# Shaping a nanobody against a DUF4279 protein

The nanobody covers a surface made mostly of β-strands on its target, a DUF4279 domain-containing protein from Pseudomonadota. Its CDR2 runs along an exposed strand edge beside a cluster of arginines, while CDR3 lies over a patch rich in aromatic rings.

Target sequence: MGALEYSVATLRFFGDDLVPDEISALLSGSPTASRHKGQELKSKNGVVGIAKTGSWRLTATRREPEDLEAQIFEILDQLTQDLSMWAQLSSRYQPDLFCGIFMAKSNDGLALSAKAMLALGQRGISLGLDIYDPTS

Starting nanobody: EVQLVESGGGLVQPGRSLTLSCAASGFTFSNYSMGWYRQAPGKQRELVAAIADDVIYYADSVKGRFTISRDNAKNSIYLQMNSLRPEDTALYYCARFRIFGDLPPIDYWGQGTQVTVSS

Modelled complex:
């Protein structure tokens, strides 16, 4: 398997009833971005945003070259290790780890260890990959 | 291949309504923020409305009159345009945002559907 150019990863929770500070307290961690439903976002260049649902996001440091596994543990090591808490949260919000994988060549690959897959699975976190070819 | 196909444009009188539709294919629709842009003759293309996972955006000029929505089961977005004005006359484009990046740019455009508002 060749090295991928870079990777990005974000742990995400969404919900109409999501209260960001509640998620932070339960996870024992701070988000990189969060919103409550109905939150009005600053107008820019004549545009206004309104949060249509609540959200809580924690984005790992971009890794160049790719290191999705390091990003998984970078995120999870910041947060509670209490799996019963994760079971409560995952049943209510169905969190995912949403990843951008940027290929260096047209024939590249990605591997995750059994440990990383178990860590995501134990917490009820689904993995979403969006994979980009090296050049458009 | 990514395709965005707009429909629902036409000629209408001021004060009337239209609904635009955009059917998407060739990608995992639910992963992407989507939007409507418009371009009047001699003007730059401008954002009308956008819909993301957790935020809906409107241009100030259309807030309260236009509503964007999406139906992930039908791979479609819609623009309900109420109280139409002559200045809403434009070619309306469906657009797909890139997923990653700070304030991501558009990576695919539809062909556009014409909306003309005149007496």
């Amino acid at each position: 398997m060749g090295a991928l150019e870079y990777s990005v990863a974000t742990l995400r929770f969404f919900g109409d009833d999501l209260v960001p500070d509640e998620i932070s307290a339960l996870l024992s961690g701070s988000p990189t971005a969060s919103r409550h439903k109905g939150q009005e976002l600053k107008s820019k260049n004549g545009v206004v945003g309104i949060a249509k649902t609540g959200s809580w996001r924690l984005t790992a440091t971009r890794r160049e070259p790719e290191d999705l596994e390091a990003q998984i543990f970078e995120i999870l090591d910041q947060l509670t290790q209490d799996l019963s808490m994760w079971a409560q949260l995952s049943s209510r919000y169905q969190p995912d780890l949403f990843c951008g994988i940027f290929m260096a060549k047209s024939n590249d690959g990605l591997a995750l260890s059994a440990k990383a897959m178990l860590a995501l699975g134990q917490r009820g976190i689904s993995l979403g990959l969006d994979i980009y070819d090296p050049t458009s | 291949e990514v395709q965005l196909v707009e429909s629902g444009g036409g000629l209408v009188q001021p004060g009337r309504s239209l609904t635009l539709s955009c059917a998407a294919s060739g990608f995992t629709f639910s992963n992407y923020s989507m939007g409507w842009y418009r371009q009047a003759p001699g003007k730059q293309r401008e954002l009308v409305a956008a819909i993301a996972d957790d935020v809906i955006y409107y241009a100030d000029s259309v807030k309260g009159r236009f509503t964007i929505s999406r139906d992930n089961a039908k791979n479609s977005i819609y623009l309900q345009m109420n109280s139409l004005r002559p200045e809403d006359t434009a070619l309306y484009y469906c657009a797909r945002f890139r997923i990653f990046g700070d304030l991501p740019p558009i990576d695919y455009w539809g062909q556009g559907t014409q909306v003309t508002v005149s007496s």

Residues are numbered sequentially along each chain, not by an antibody scheme. All structures here are predicted, and each outcome comes from comparing modelled interfaces, not from measurement.

## 1. I99->L

The CDR3 mutation I99->L leaves predicted binding about the same. Leucine keeps isoleucine's contacts with target F98 and D130 and also reaches target Y132. The two similarly sized hydrophobic side chains seem interchangeable here, and the starting design stays.

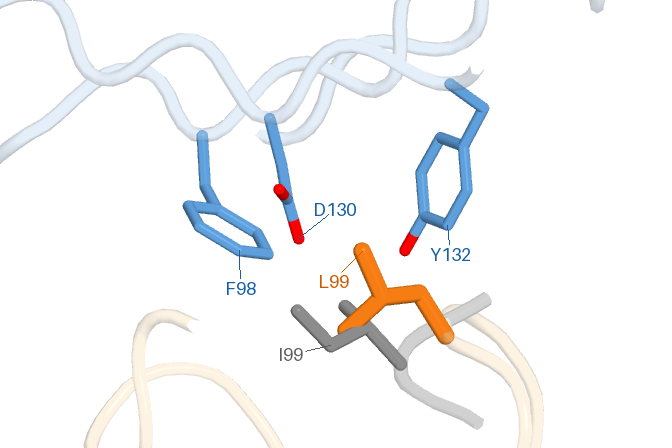
I99->L near target F98, D130 and Y132, with the old side chain gray, the new one orange and target residues blue. Throughout, dashed lines are the polar contacts of just the one model drawn; only those that persist from model to model count as bonds in the text.

## 2. D54->P and I56->L

Together, D54->P and I56->L in CDR2 make a far poorer predicted binder, which cannot be placed reliably on the target. In the starting design, D54 forms salt bridges with target R35 and R57, and the backbones of D54 and I56 hydrogen-bond to target K52 and I50, respectively. Proline lacks both a charge and a backbone NH, a plausible cause, but this trial cannot separate the mutations. Both are dropped.

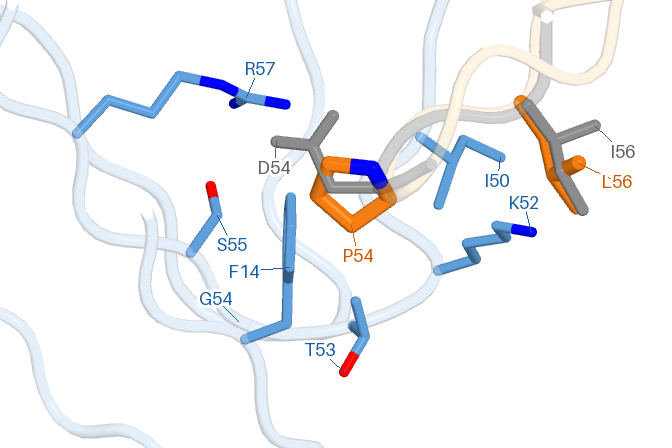
D54->P and I56->L, laid onto the earlier design's pose, near target F14, I50, K52, S55 and R57.

## 3. Y57->L and D107->H

Combining Y57->L in CDR2 with D107->H in CDR3 is predicted to strengthen binding greatly. Y57 touches target L41, V47 and G49, whereas leucine touches only V47. Position 107 has no consistent contact before or after, so the local contacts do not explain the gain. Elsewhere, binder R98 now meets target F98 and forms a salt bridge with target D130, which may contribute. Both mutations carry forward.

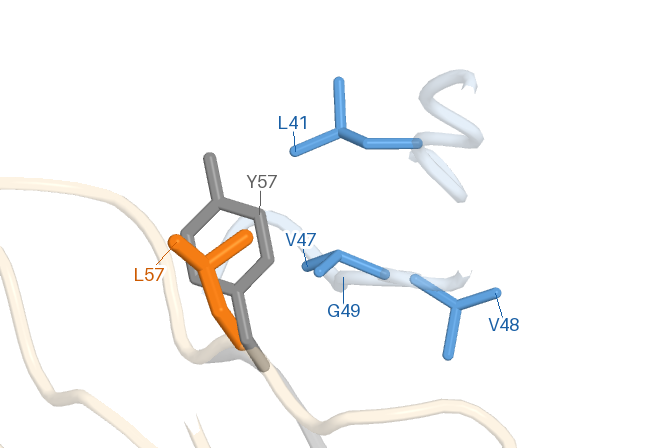
Y57->L beside target L41, V47, V48 and G49.

## 4. D54->Q and I99->L

With D54->Q and I99->L, the nanobody is a much poorer predicted binder than the best design so far, and its position on the target becomes uncertain. Since I99->L alone is neutral in trial 1, suspicion falls on glutamine, which is longer than aspartate and has no charge to offer the target's arginines. Neither is kept.

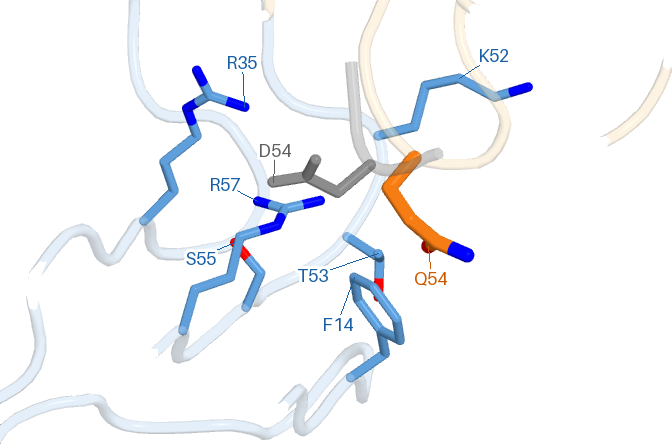
D54->Q with target F14, R35, K52, S55 and R57.

## 5. R98->V and F100->V

The CDR3 pair R98->V and F100->V makes little difference to predicted binding and is not adopted. V98 loses the salt bridge to target D130 but rests against target F98 and Y132. Binder F100 spreads across the aromatic patch, while V100 reaches only target V8. The contacts do not explain why these losses cost so little.

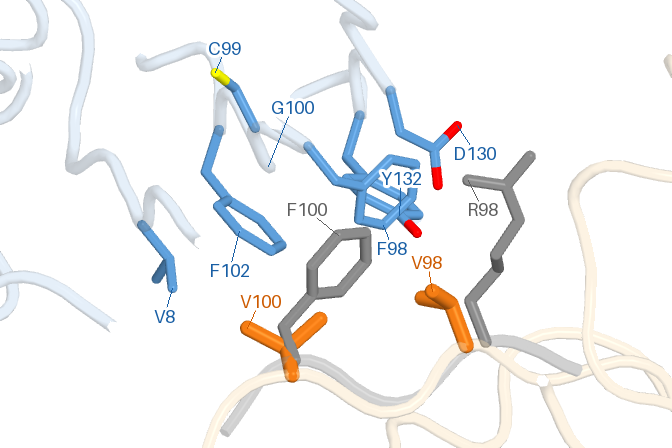
R98->V and F100->V over target V8, F98, F102, D130 and Y132.

## 6. P105->I

P105->I yields a better predicted binder. Where proline makes no lasting contact, isoleucine lies against target F102 and Y132, and binder H107 gains a hydrogen bond to that same tyrosine. Covering the rings with a branched hydrophobic side chain probably helps, and removing proline may let CDR3 settle differently. This becomes the best design so far.

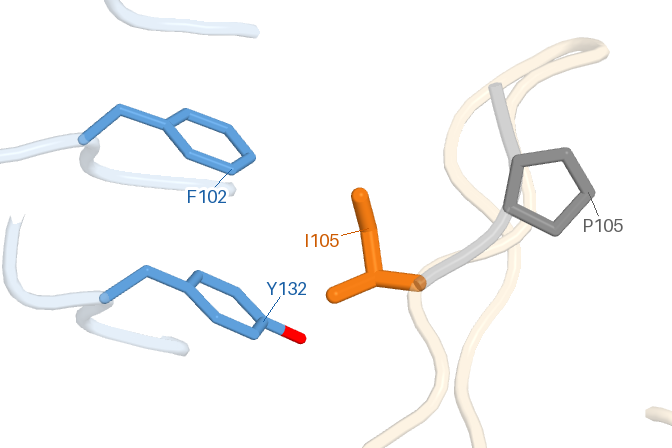
P105->I beside target F102 and Y132.

## 7. R98->G

R98->G is predicted to weaken binding. Glycine gives up the contact with target F98 and the salt bridge to target D130, and binder I105 loses touch with target Y132. Because valine is tolerated in trial 5, albeit in a pair, lost packing or a floppier loop is a likelier cause than lost charge alone. Arginine stays.

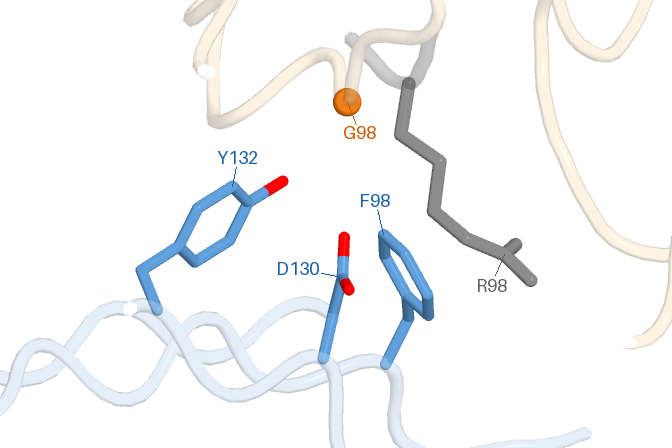
R98->G near target F98, D130 and Y132.

## 8. F100->Y

Predicted binding is essentially unchanged by F100->Y. The ring stays on target F98 and G100, and tyrosine adds hydrogen bonds to target D130 and Y132. These may only repay the cost of taking a hydroxyl out of water. Phenylalanine is retained.

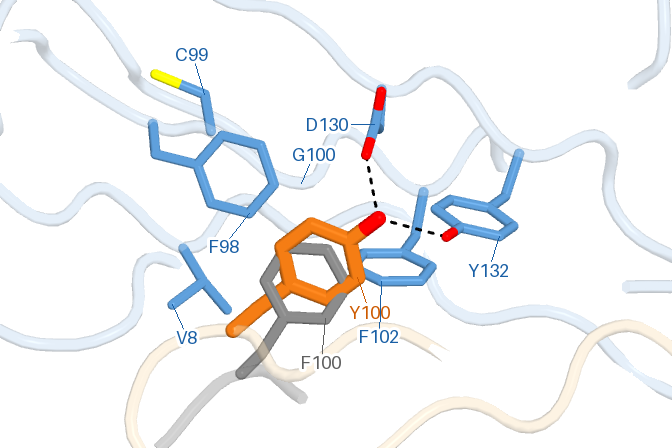
F100->Y among target V8, F98, G100, D130 and Y132.

## 9. Y58->W and I99->E

Y58->W and I99->E together are predicted to strengthen binding. Tryptophan preserves the backbone hydrogen bond to target V48 and adds contacts with target G49 and I50. Position 99 only grazes target F98, before and after. Broader coverage of the strand edge is a reasonable explanation, though neither mutation is tested alone. Both join the best design so far.

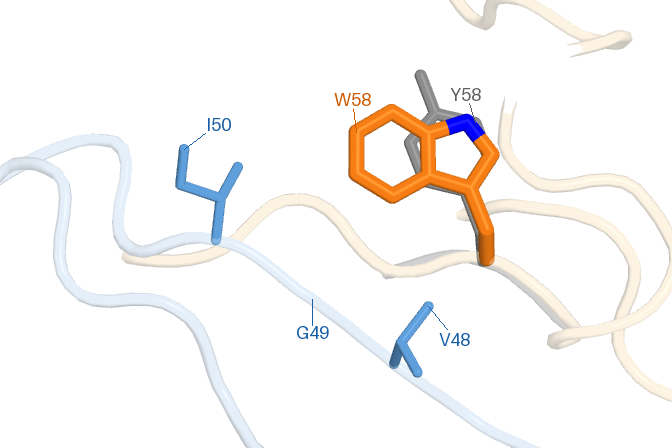
Y58->W along target V48, G49 and I50.

## 10. D54->M and R98->K

The variant carrying D54->M and R98->K is a far poorer predicted binder and is set aside. Lysine keeps the salt bridge to target D130, though it leaves target F98. Methionine still touches target F14 but loses the salt bridges to target R35 and R57 and the hydrogen bond to target S55. That polar network is probably the larger loss.

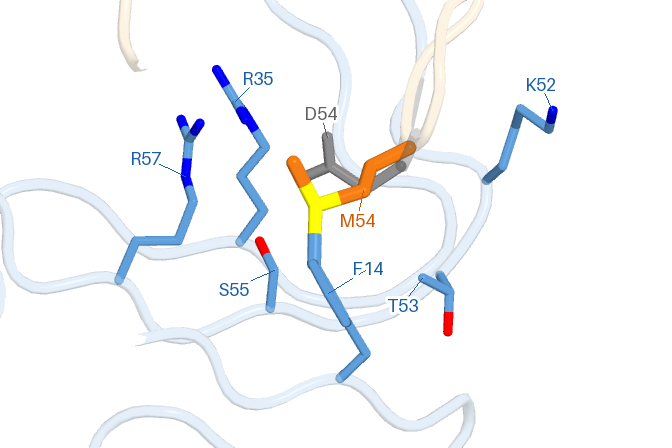
D54->M with target F14, R35, S55 and R57.

## 11. I105->P and H107->D

Restoring two starting residues, I105->P and H107->D, is predicted to weaken binding sharply. Proline surrenders the contacts with target F102 and Y132, and aspartate merely brushes the tyrosine that histidine hydrogen-bonds. This end of CDR3 appears to lose its hold on the aromatic patch, and both reversions are discarded.

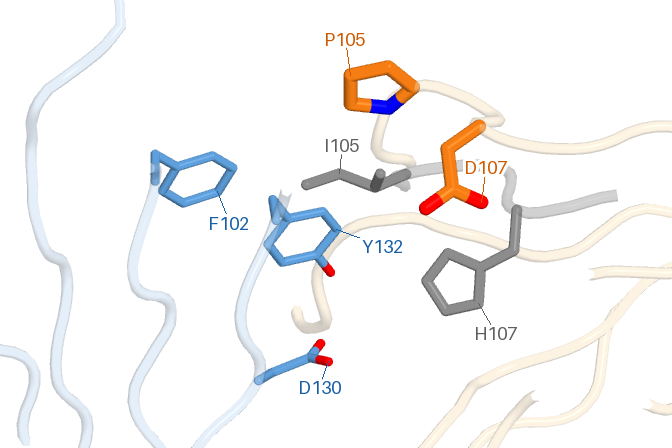
I105->P and H107->D near target F102, D130 and Y132.

## 12. A52->D

A52->D in CDR2 gives a much poorer predicted binder. The backbone hydrogen bond to target K52 survives, but the neighbours suffer: binder D53 loses its salt bridge to target R12, and binder D54 its bonds to target R35 and S55. A larger side chain, and a third consecutive acid, may distort the turn. Alanine stays.

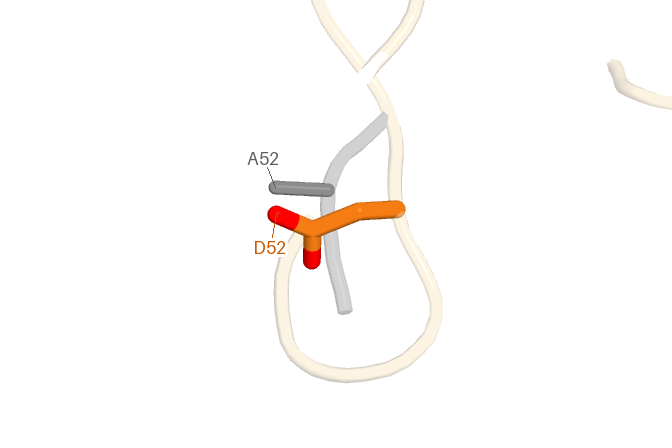
A52->D, with no target residue close enough to be drawn.

## 13. D54->T

On its own, D54->T is predicted to weaken binding. Threonine keeps the backbone bond to target K52 and hydrogen-bonds to target R57, but both salt bridges and the bond to target S55 disappear. Like the other replacements here, it suggests that this site favors a short, negatively charged side chain. Aspartate is retained.

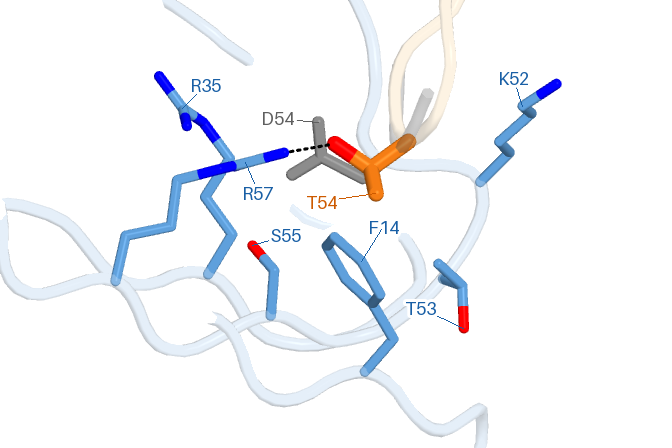
D54->T among target F14, R35, K52, T53, S55 and R57.

## 14. H107->D

H107->D alone has little effect on predicted binding, despite removing the hydrogen bond to target Y132. This points to I105->P as the main source of the large drop in trial 11. It also hints that Y57->L matters more in trial 3, although the surrounding sequence differs. The best design so far keeps histidine.

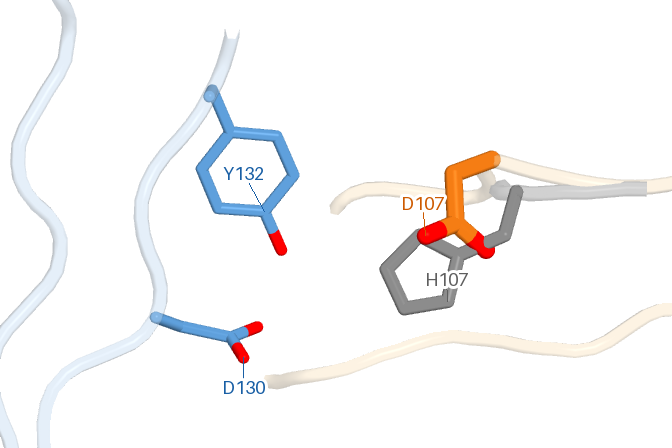
H107->D near target D130 and Y132.

## 15. I56->V

With I56->V, the nanobody is neither a better nor a poorer predicted binder. Valine preserves the backbone hydrogen bond to target I50 and the contact with target K52. Both side chains are β-branched and suit a strand, so the extra carbon seems dispensable. Isoleucine stays.

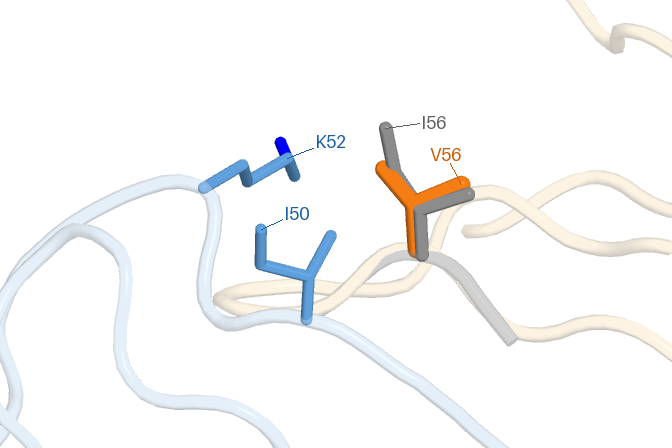
I56->V beside target I50 and K52.

## 16. A52->K

A52->K produces a poorer predicted binder and is dropped. The backbone bond to target K52 persists, while binder D102 loses a salt bridge to target K44. That bridge also vanishes harmlessly in trial 14, so the contacts offer no clear cause. With both charges disfavored, binder position 52 may need to stay small and neutral.

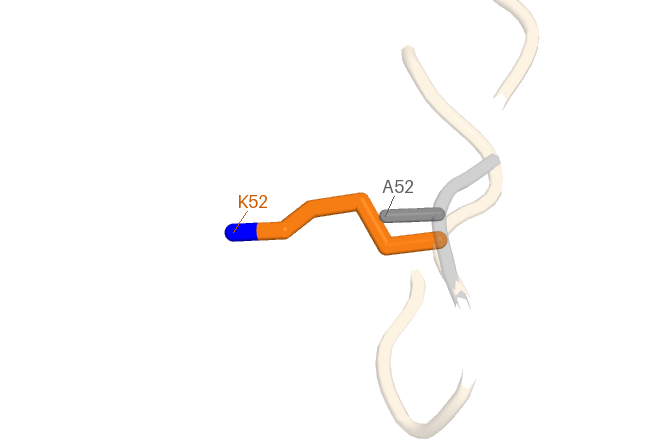
A52->K, with no target residue near enough to appear.

## 17. I56->L and H107->Y

Pairing I56->L with H107->Y is predicted to weaken binding. Leucine keeps isoleucine's contacts with target I50 and K52, tyrosine loses histidine's hold on target Y132, and binder D60 loses a hydrogen bond to target S43. Leucine's lack of β-branching or tyrosine's bulk could be responsible. Neither carries forward.

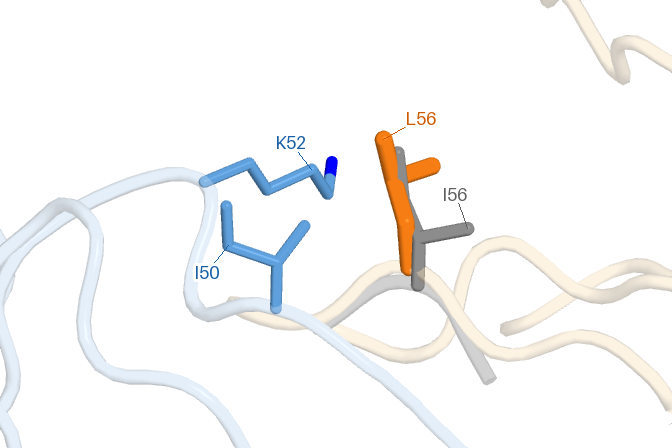
I56->L beside target I50 and K52.

## What this target wants from a binder

The best design overall comes from trial 9 and carries Y57->L, Y58->W, I99->E, P105->I and D107->H. It is a far better predicted binder than the starting nanobody, and its interface is modelled with confidence.

Final nanobody: EVQLVESGGGLVQPGRSLTLSCAASGFTFSNYSMGWYRQAPGKQRELVAAIADDVILWADSVKGRFTISRDNAKNSIYLQMNSLRPEDTALYYCARFREFGDLPIIHYWGQGTQVTVSS

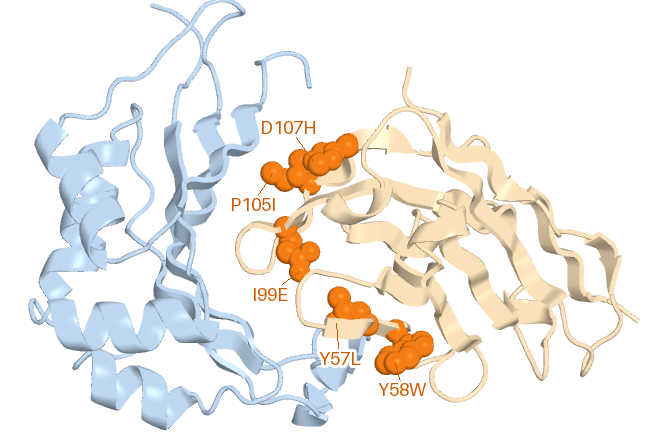
The whole final complex, with the target pale blue, the binder pale orange and side chains that differ from the start as orange spheres.

The predictions favor a CDR2 that pairs its backbone with target V48, I50 and K52 and presents D54 to target R35 and R57, with D53 facing target R12. Around these acids, they favor alanine at binder position 52 and a β-branched residue at 56. Leucine at 57 and tryptophan at 58 each belong to a favorable pair, although neither is tested alone.

In CDR3, the clearest preference is for hydrophobic isoleucine at 105, against target F102 and Y132, along with a side chain at 98 that reaches the target. Binder positions 99, 100 and 107 look more forgiving, and side-chain hydrogen bonds from the last two bring no evident predicted gain. The predictions argue against replacing binder D54, putting a charged residue at 52, or using glycine at 98 or proline at 105.